User: How can a small protein grip both an exposed strand edge, with its backbone hydrogen bonds, and a greasy helical surface rimmed by polar residues? The target is protein-export protein SecB from Nitrobacter hamburgensis.

Target: MTNGNGTPPEGAPSPQLNVLAQYTKDLSFENPNAPSSLAPQQKPPSISVQINVNANNVAQDEFEVTLTVEGKAEHNDKLMFRFELAYAGLFRIVNVPQENLPPLVMIECPRLLFPFAREIIATAVRDGGFPPLMLDPVDFVGMFRQNMERQAAVQQKPS

Starting binder: MSEREKEVLAKLEKLREKYGDEPAFDEEVYQRIYRYIKNGEYEKAEKLILILYVLFEMNMTKVQ

Predicted starting complex, target first:
């Protein structure tokens, strides 16, 4: 007769992260000074990029994470092109203690979205008549650490 | 109660007031923070309060 005494109980359920959906919320590209903006240049344009990660808790176990990338290219202070992409995913996250959710949502989720956002932007820039802009990987860990420091400073103020 | 305990309890109640209606707000975690406070474990309580603020205020930006 098989006896369950002395068999340890099954451990806690494993953490799971599922991508339920991915989608573009907004995409724009502007080349307002064409065709002169396409003229050959002796030096590469100056590129500036801003990256934002926002997460919304849409249900108990579900987060919409939106990666927003805004950028522009300038030469001699004249705009060559600009773009904006808001690319999002709906993530289901279960079996994760609540204290461990913020790094998962704010580091891992946008890291999963970034390759898609990078390709969308590269394609938009190429279709705009320019060499494709290939964004470097984003340091989401560093961004999260700065956000933690910002929140810690806010919480130190007297109430 | 001590001034330190009052201070950390006020932080916990402010968190609950602002985010208590959020879908991810977990009463068990709130009660764990409360127990930390009542047991004098104020640094543990404040750390977990901060983590919950980060959870509910998830917005970060980098410019290059």
């Amino acid at each position: 007769m098989t006896n369950g005494n002395g068999t340890p109980p099954e451990g806690a359920p494993s953490p799971q992260l599922n991508v339920l959906a991915q989608y573009t919320k907004d995409l724009s590209f502007e080349n307002p000074n064409a065709p002169s903006s396409l003229a050959p240049q002796q030096k590469p344009p100056s590129i500036s990029v801003q990256i934002n990660v926002n997460a919304n808790n849409v249900a108990q176990d579900e987060f919409e994470v939106t990666l927003t990338v805004e950028g522009k290219a300038e030469h001699n202070d004249k705009l060559m092109f600009r773009f904006e992409l808001a690319y999002a995913g709906l993530f289901r996250i279960v079996n994760v203690p609540q204290e461990n959710l913020p790094p998962l949502v704010m580091i891992e989720c946008p890291r999963l979205l970034f390759p898609f956002a990078r390709e969308i932007i590269a394609t938009a820039v190429r279709d705009g008549g320019f060499p494709p802009l290939m964004l470097d990987p984003v340091d989401f860990v560093g961004m999260f650490r700065q956000n933690m420091e910002r929140q810690a400073a806010v919480q130190q103020k007297p109430s | 109660m001590s001034e330190r305990e009052k201070e950390v309890l006020a932080k916990l109640e402010k968190l609950r007031e602002k985010y208590g209606d959020e879908p991810a707000f977990d009463e068990e975690v709130y009660q764990r923070i409360y127990r930390y406070i009542k047991n004098g474990e104020y640094e543990k309580a404040e750390k977990l309060i901060l983590i919950l603020y980060v959870l509910f205020e998830m917005n970060m930006t980098k410019v290059q």

Model: This binder, our first working design, pairs a strand with that edge and lays its third helix on the greasy surface. All structures and outcomes here are computed, not measured.

User: Does the L15F, E22K variant still hold onto the target as well?

Model: No, it is predicted to hold less well. Binder Leu15, in the first helix, has no steady target contact, and loop residue Glu22 only grazes target Asn57. The variant cannot be placed reliably, and these contacts don't explain why.

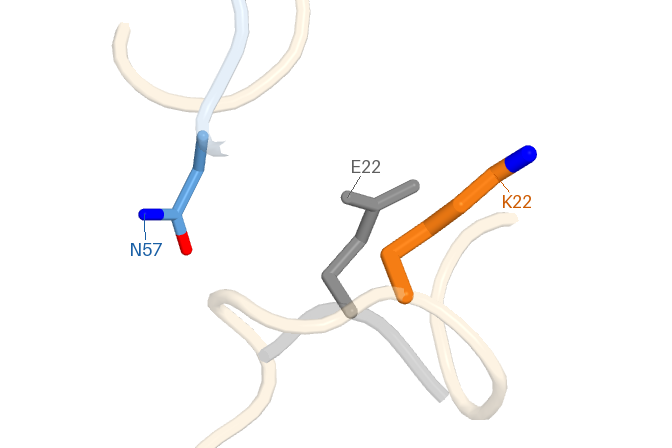
E22K beside target Asn57, with the old side chain gray, the new orange and the target blue. Throughout, dashed lines are the polar contacts of just the one model drawn; the description keeps to bonds found in a majority of the models.

User: Say whether K11F with E22I raises binding.

Model: It doesn't; it lowers predicted binding. Binder Lys11 and Glu22 merely brush target Gln155 and Asn57. No dependable pose emerges; perhaps greasy groups suit these peripheral positions poorly.

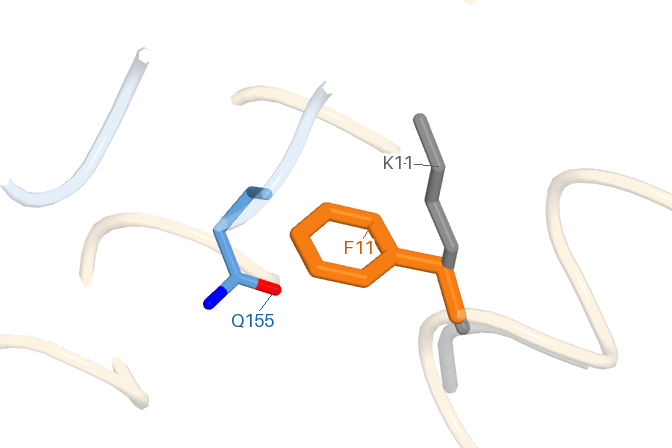
K11F near target Gln155, overlaid on the earlier pose.

User: Suppose someone swaps in A24L and R32K. Is that an upgrade?

Model: No, a predicted downgrade, with uncertain placement. Binder Ala24's backbone hydrogen-bonds to target Asn57 and Gln98, while Arg32, in the second helix, forms a salt bridge with target Glu99. Either replacement might disturb these links.

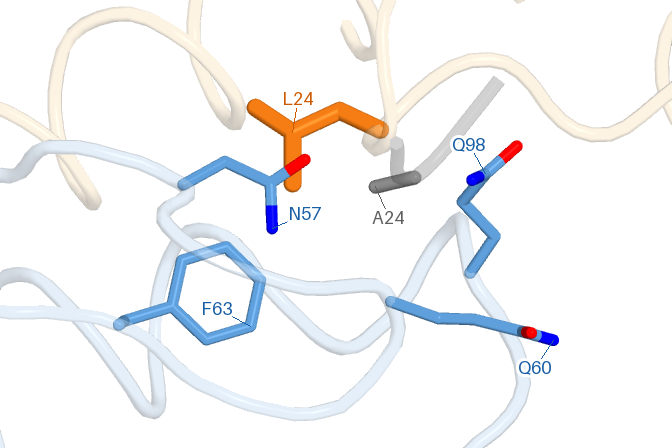
A24L near target Asn57 and Gln98, overlaid on the earlier pose.

User: Does the E22M, P23E variant hold on as well?

Model: No, its modelled hold is weaker and its pose unclear. Binder Pro23 rests against target Asn57 and Ala59, so losing its rigid ring may loosen the loop.

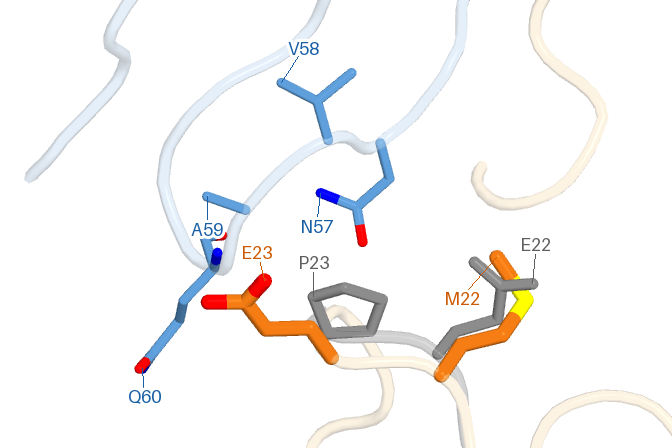
E22M and P23E near target Asn57 and Ala59, overlaid on the earlier pose.

User: Say whether K11L with N59I raises binding.

Model: It doesn't; predicted binding falls. Binder strand residue Asn59 hydrogen-bonds to target Asn52, which isoleucine's side chain cannot do. Without a trustworthy pose, that explanation is tentative.

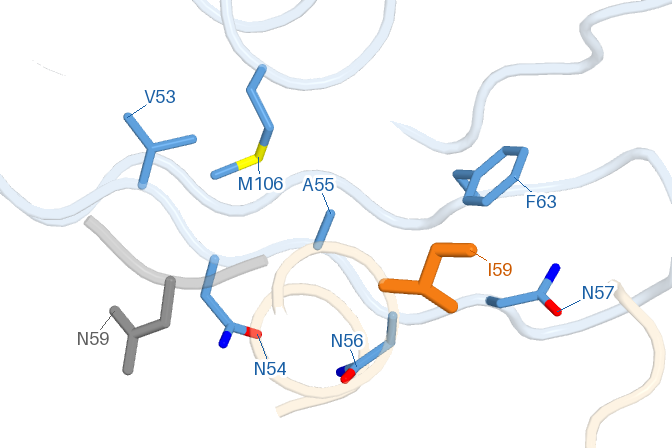
N59I near target Val53 and Asn54, overlaid on the earlier pose.

User: Would M58G with K62A be an upgrade?

Model: Yes, a large predicted upgrade, and this becomes the working design. Binder loop residue 58 gives up packing against target Ala55, Phe63, Val105 and Met106 but keeps its backbone bonds to Asn54 and Ala55. Binder Ala62 retains lysine's contacts with target Ile51 and Met143.

Meanwhile binder Leu55 reaches target Val105, Asp26 hydrogen-bonds to target Gln60, and Glu57 pairs with target Arg150. Small, flexible glycine may let the binder settle better, though neither replacement is tested alone.

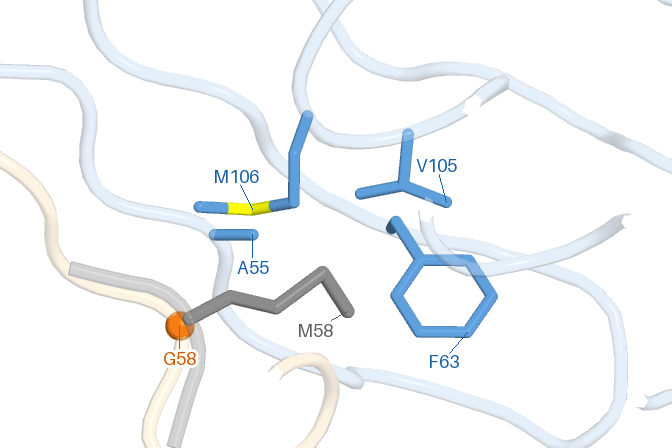
M58G beside target Ala55, Phe63, Val105 and Met106.

User: Does the F56D, E57R variant hold on as well as that?

Model: No, it is predicted to hold far less well, with no reliable pose. In the binder's third helix, Phe56 only skims target Asn57, but Glu57 pairs with target Arg150. Arginine there could turn attraction into repulsion.

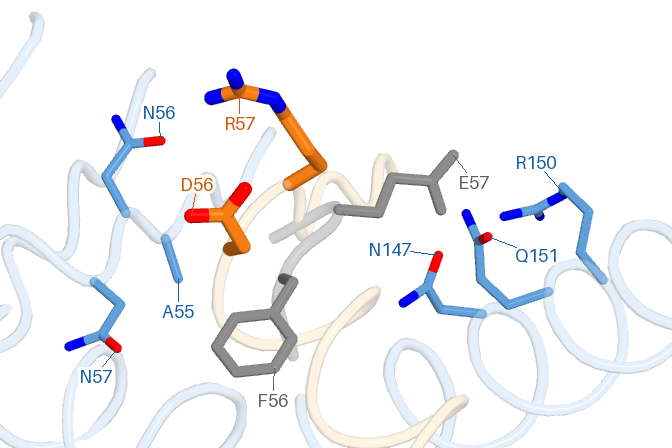
F56D and E57R near target Asn57 and Arg150.

User: Say whether P23I with R32Q raises binding.

Model: It doesn't; computed binding drops sharply. Binder Ile23 keeps proline's contacts and adds target Gln60, which loses its bond to binder Asp26. Binder Gln32 loses arginine's links to both target Gln98 and Glu99. An altered loop or a detached position 32 could be responsible.

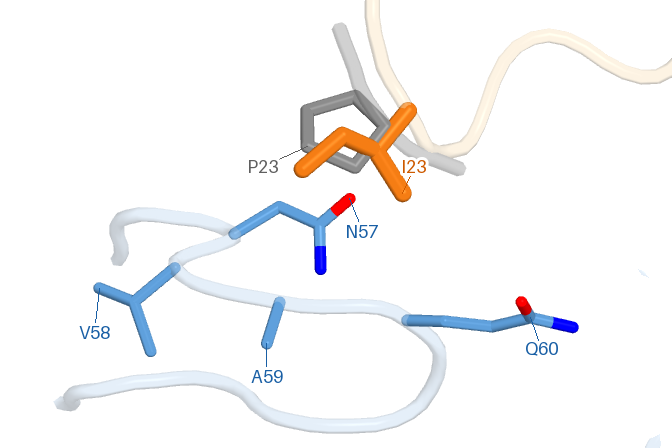
P23I beside target Asn57, Ala59 and Gln60.

User: Suppose L50S and G58L go in. An upgrade?

Model: No, a steep predicted downgrade, with placement unresolved. Binder Leu50 lies against target Met148, Gln151 and Ala152. Serine would probably cover that helical patch poorly, while leucine at 58 may crowd the loop.

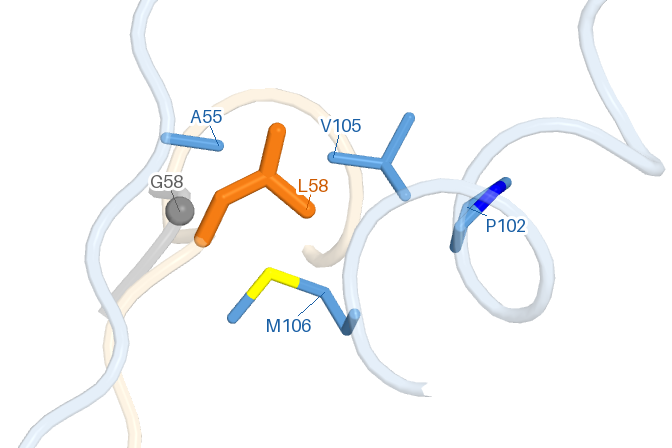
G58L near target Ala55, Val105 and Met106.

User: Does the E22K, M60A variant keep its hold?

Model: No, its predicted hold is far weaker. Binder residue 22 still grazes target Asn57. Binder Ala60 keeps the backbone bonds and touches target Met143, but loses methionine's packing on Val53, Met106, Phe144 and Asn147, probably leaving a cavity. The salt bridge to target Arg150 also disappears.

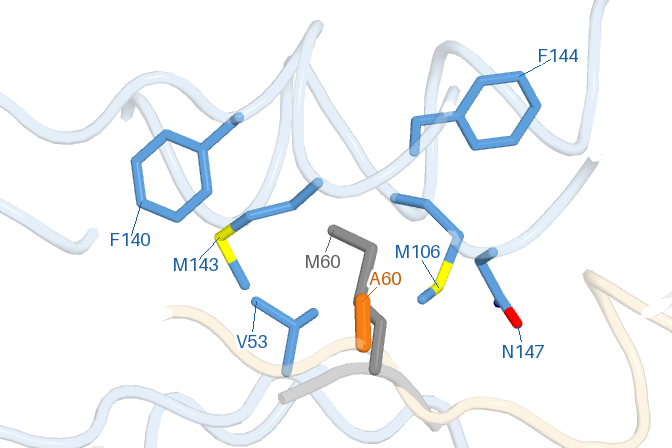
M60A among target Val53, Met106, Met143 and Phe144.

User: Say whether G58M with T61V raises binding.

Model: It doesn't; it greatly lowers predicted binding. Binder Met58 regains its packing, while Leu55 loses target Val105 and Asp26 loses target Gln60, again suggesting that bulk at 58 shifts the fit. However, binder Val61 also forfeits threonine's hydrogen bond to target Asn52.

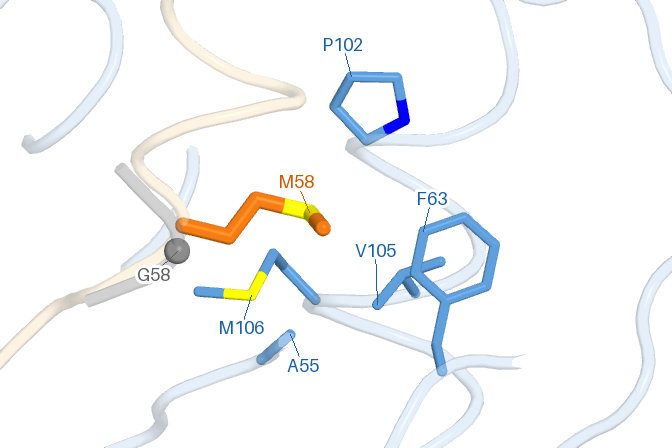
G58M beside target Phe63, Val105 and Met106.

User: Would D26N with V54I be an upgrade?

Model: Yes, a predicted upgrade, and both join the working design. Binder Ile54 keeps valine's contacts with target Phe144 and Met148 and exchanges Gln151 for Asn147. Its extra carbon may fill this greasy patch better. Binder Asn26 loses the hydrogen bond to target Gln60, while Arg32 gains packing on target Gln98.

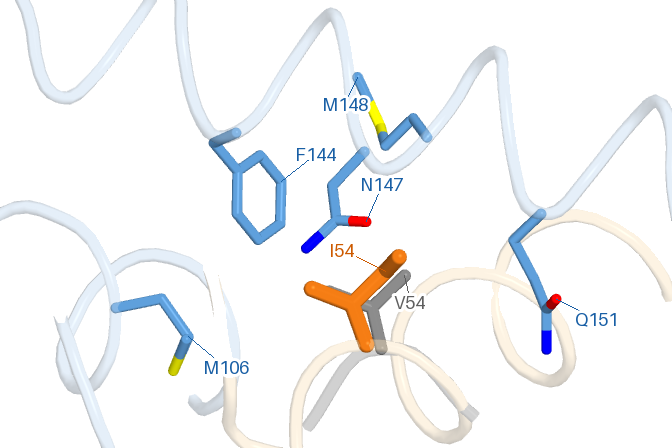
V54I against target Phe144, Asn147 and Met148.

User: Does the I49T, L55F variant hold on as well?

Model: No, its computed hold is much poorer and its pose uncertain. Binder Ile49 hardly reaches target Gln155, but Leu55 nestles among target Phe63, Leu101, Pro102 and Val105. An aromatic ring may be too large there.

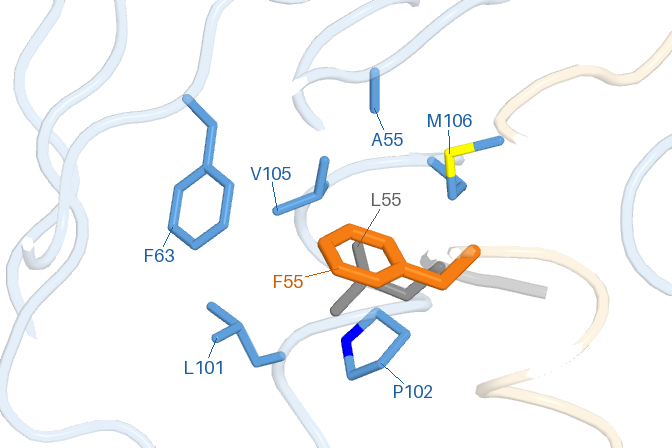
L55F among target Phe63, Leu101, Pro102 and Val105.

User: Say whether P23Y with E28H raises binding.

Model: It doesn't; predicted binding falls steeply, leaving no dependable pose. Binder Glu28 only brushes target Gln98, so the likelier cause is losing Pro23's compact fit against target Asn57 and Ala59.

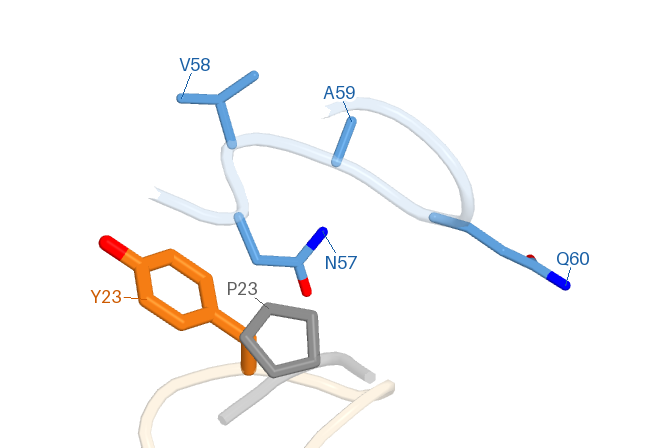
P23Y near target Asn57 and Ala59.

User: Suppose someone swaps in N26T and R32N. An upgrade?

Model: Yes, a predicted upgrade, and the working design takes both. Binder Thr26 rests on target Gln60, which asparagine only grazes. Binder Asn32 keeps packing on target Gln98 and adds a hydrogen bond to it. These gains apparently outweigh losing the salt bridge to target Glu99 and binder Val29's contact with Gln98.

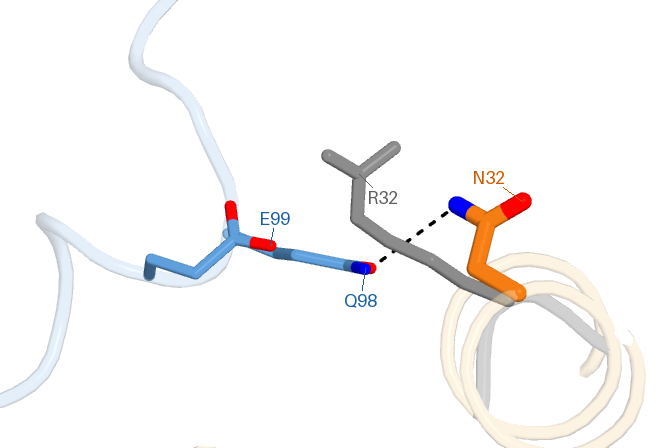
R32N beside target Gln98 and Glu99.

User: Does the M60S, A62Y variant hold on as well?

Model: No, it is expected to hold far less well. Binder Ser60 hydrogen-bonds to target Asn147 but loses packing on Val53, Met106 and Phe144. Binder Tyr62 adds packing on target Ile51 and Val138. As with alanine at 60, an underfilled pocket is the plausible cost.

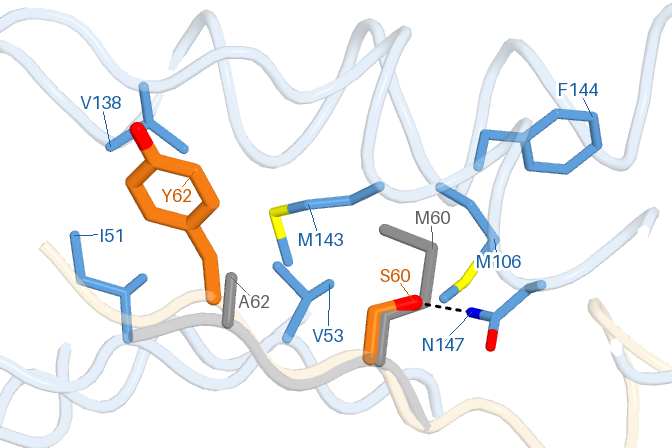
M60S and A62Y near target Ile51, Val53, Val138 and Phe144.

User: Say whether A24G with L52I raises binding.

Model: It doesn't; it lowers modelled binding. Binder Gly24 keeps the backbone bond to target Asn57, and Ile52 leans on target Gln98, whereas leucine only skims target Pro102. Binder Tyr36 loses its hydrogen bond to target Glu99, which, like a floppier loop, might contribute.

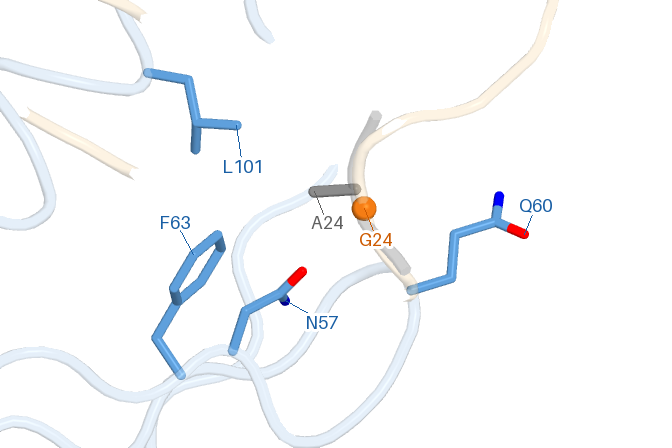
A24G near target Asn57 and Gln60.

User: Would E28S with L48Y be an upgrade?

Model: No, a predicted downgrade. Both new helix residues hydrogen-bond to target Gln98, but binder Asn32 stops packing there and Ile51 loses target Phe144. The added polar bonds may not repay the lost packing.

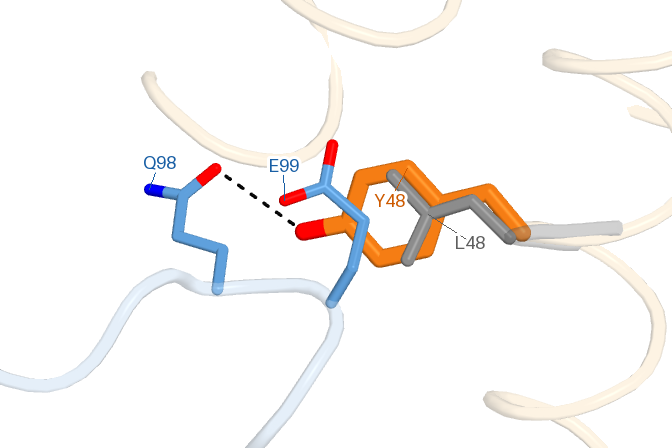
L48Y beside target Gln98 and Glu99.

User: Which design ranks highest, and what does this target want?

Model: The design carrying D26T, R32N, V54I, M58G and K62A ranks far above the start, with a confidently predicted interface.

Its sequence: MSEREKEVLAKLEKLREKYGDEPAFTEEVYQNIYRYIKNGEYEKAEKLILILYILFEGNMTAVQ

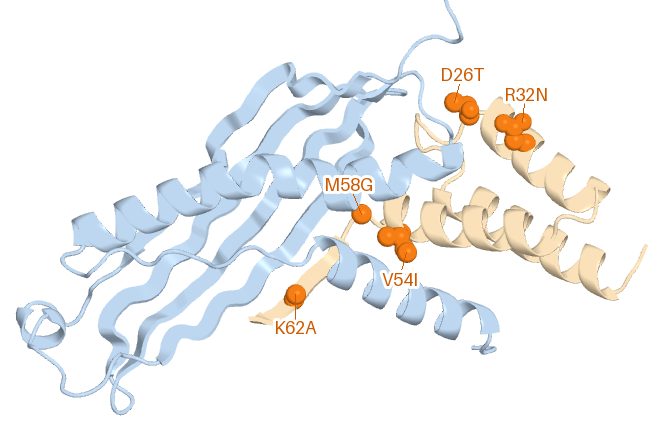
The final complex, with target pale blue, binder pale orange and changed side chains as orange spheres.

The predictions favor a binder strand paired along target Val49, Ile51 and Val53, with a long hydrophobic side chain, Met60, filling the adjoining pocket. They favor Gly58 together with Ala62, and aliphatic residues at binder positions 50, 51, 54 and 55 covering the surface around target Pro102, Val105, Phe144 and Met148.

At the rim, they favor binder Pro23 against target Asn57, Thr26 against target Gln60, Asn32 bonded to target Gln98 and Glu57 opposite target Arg150. Because replacements come in pairs, individual preferences remain inferences, but the predictions argue against bulk at binder position 58, an aromatic ring at 55, positive charge at 57 and small side chains at 50 or 60.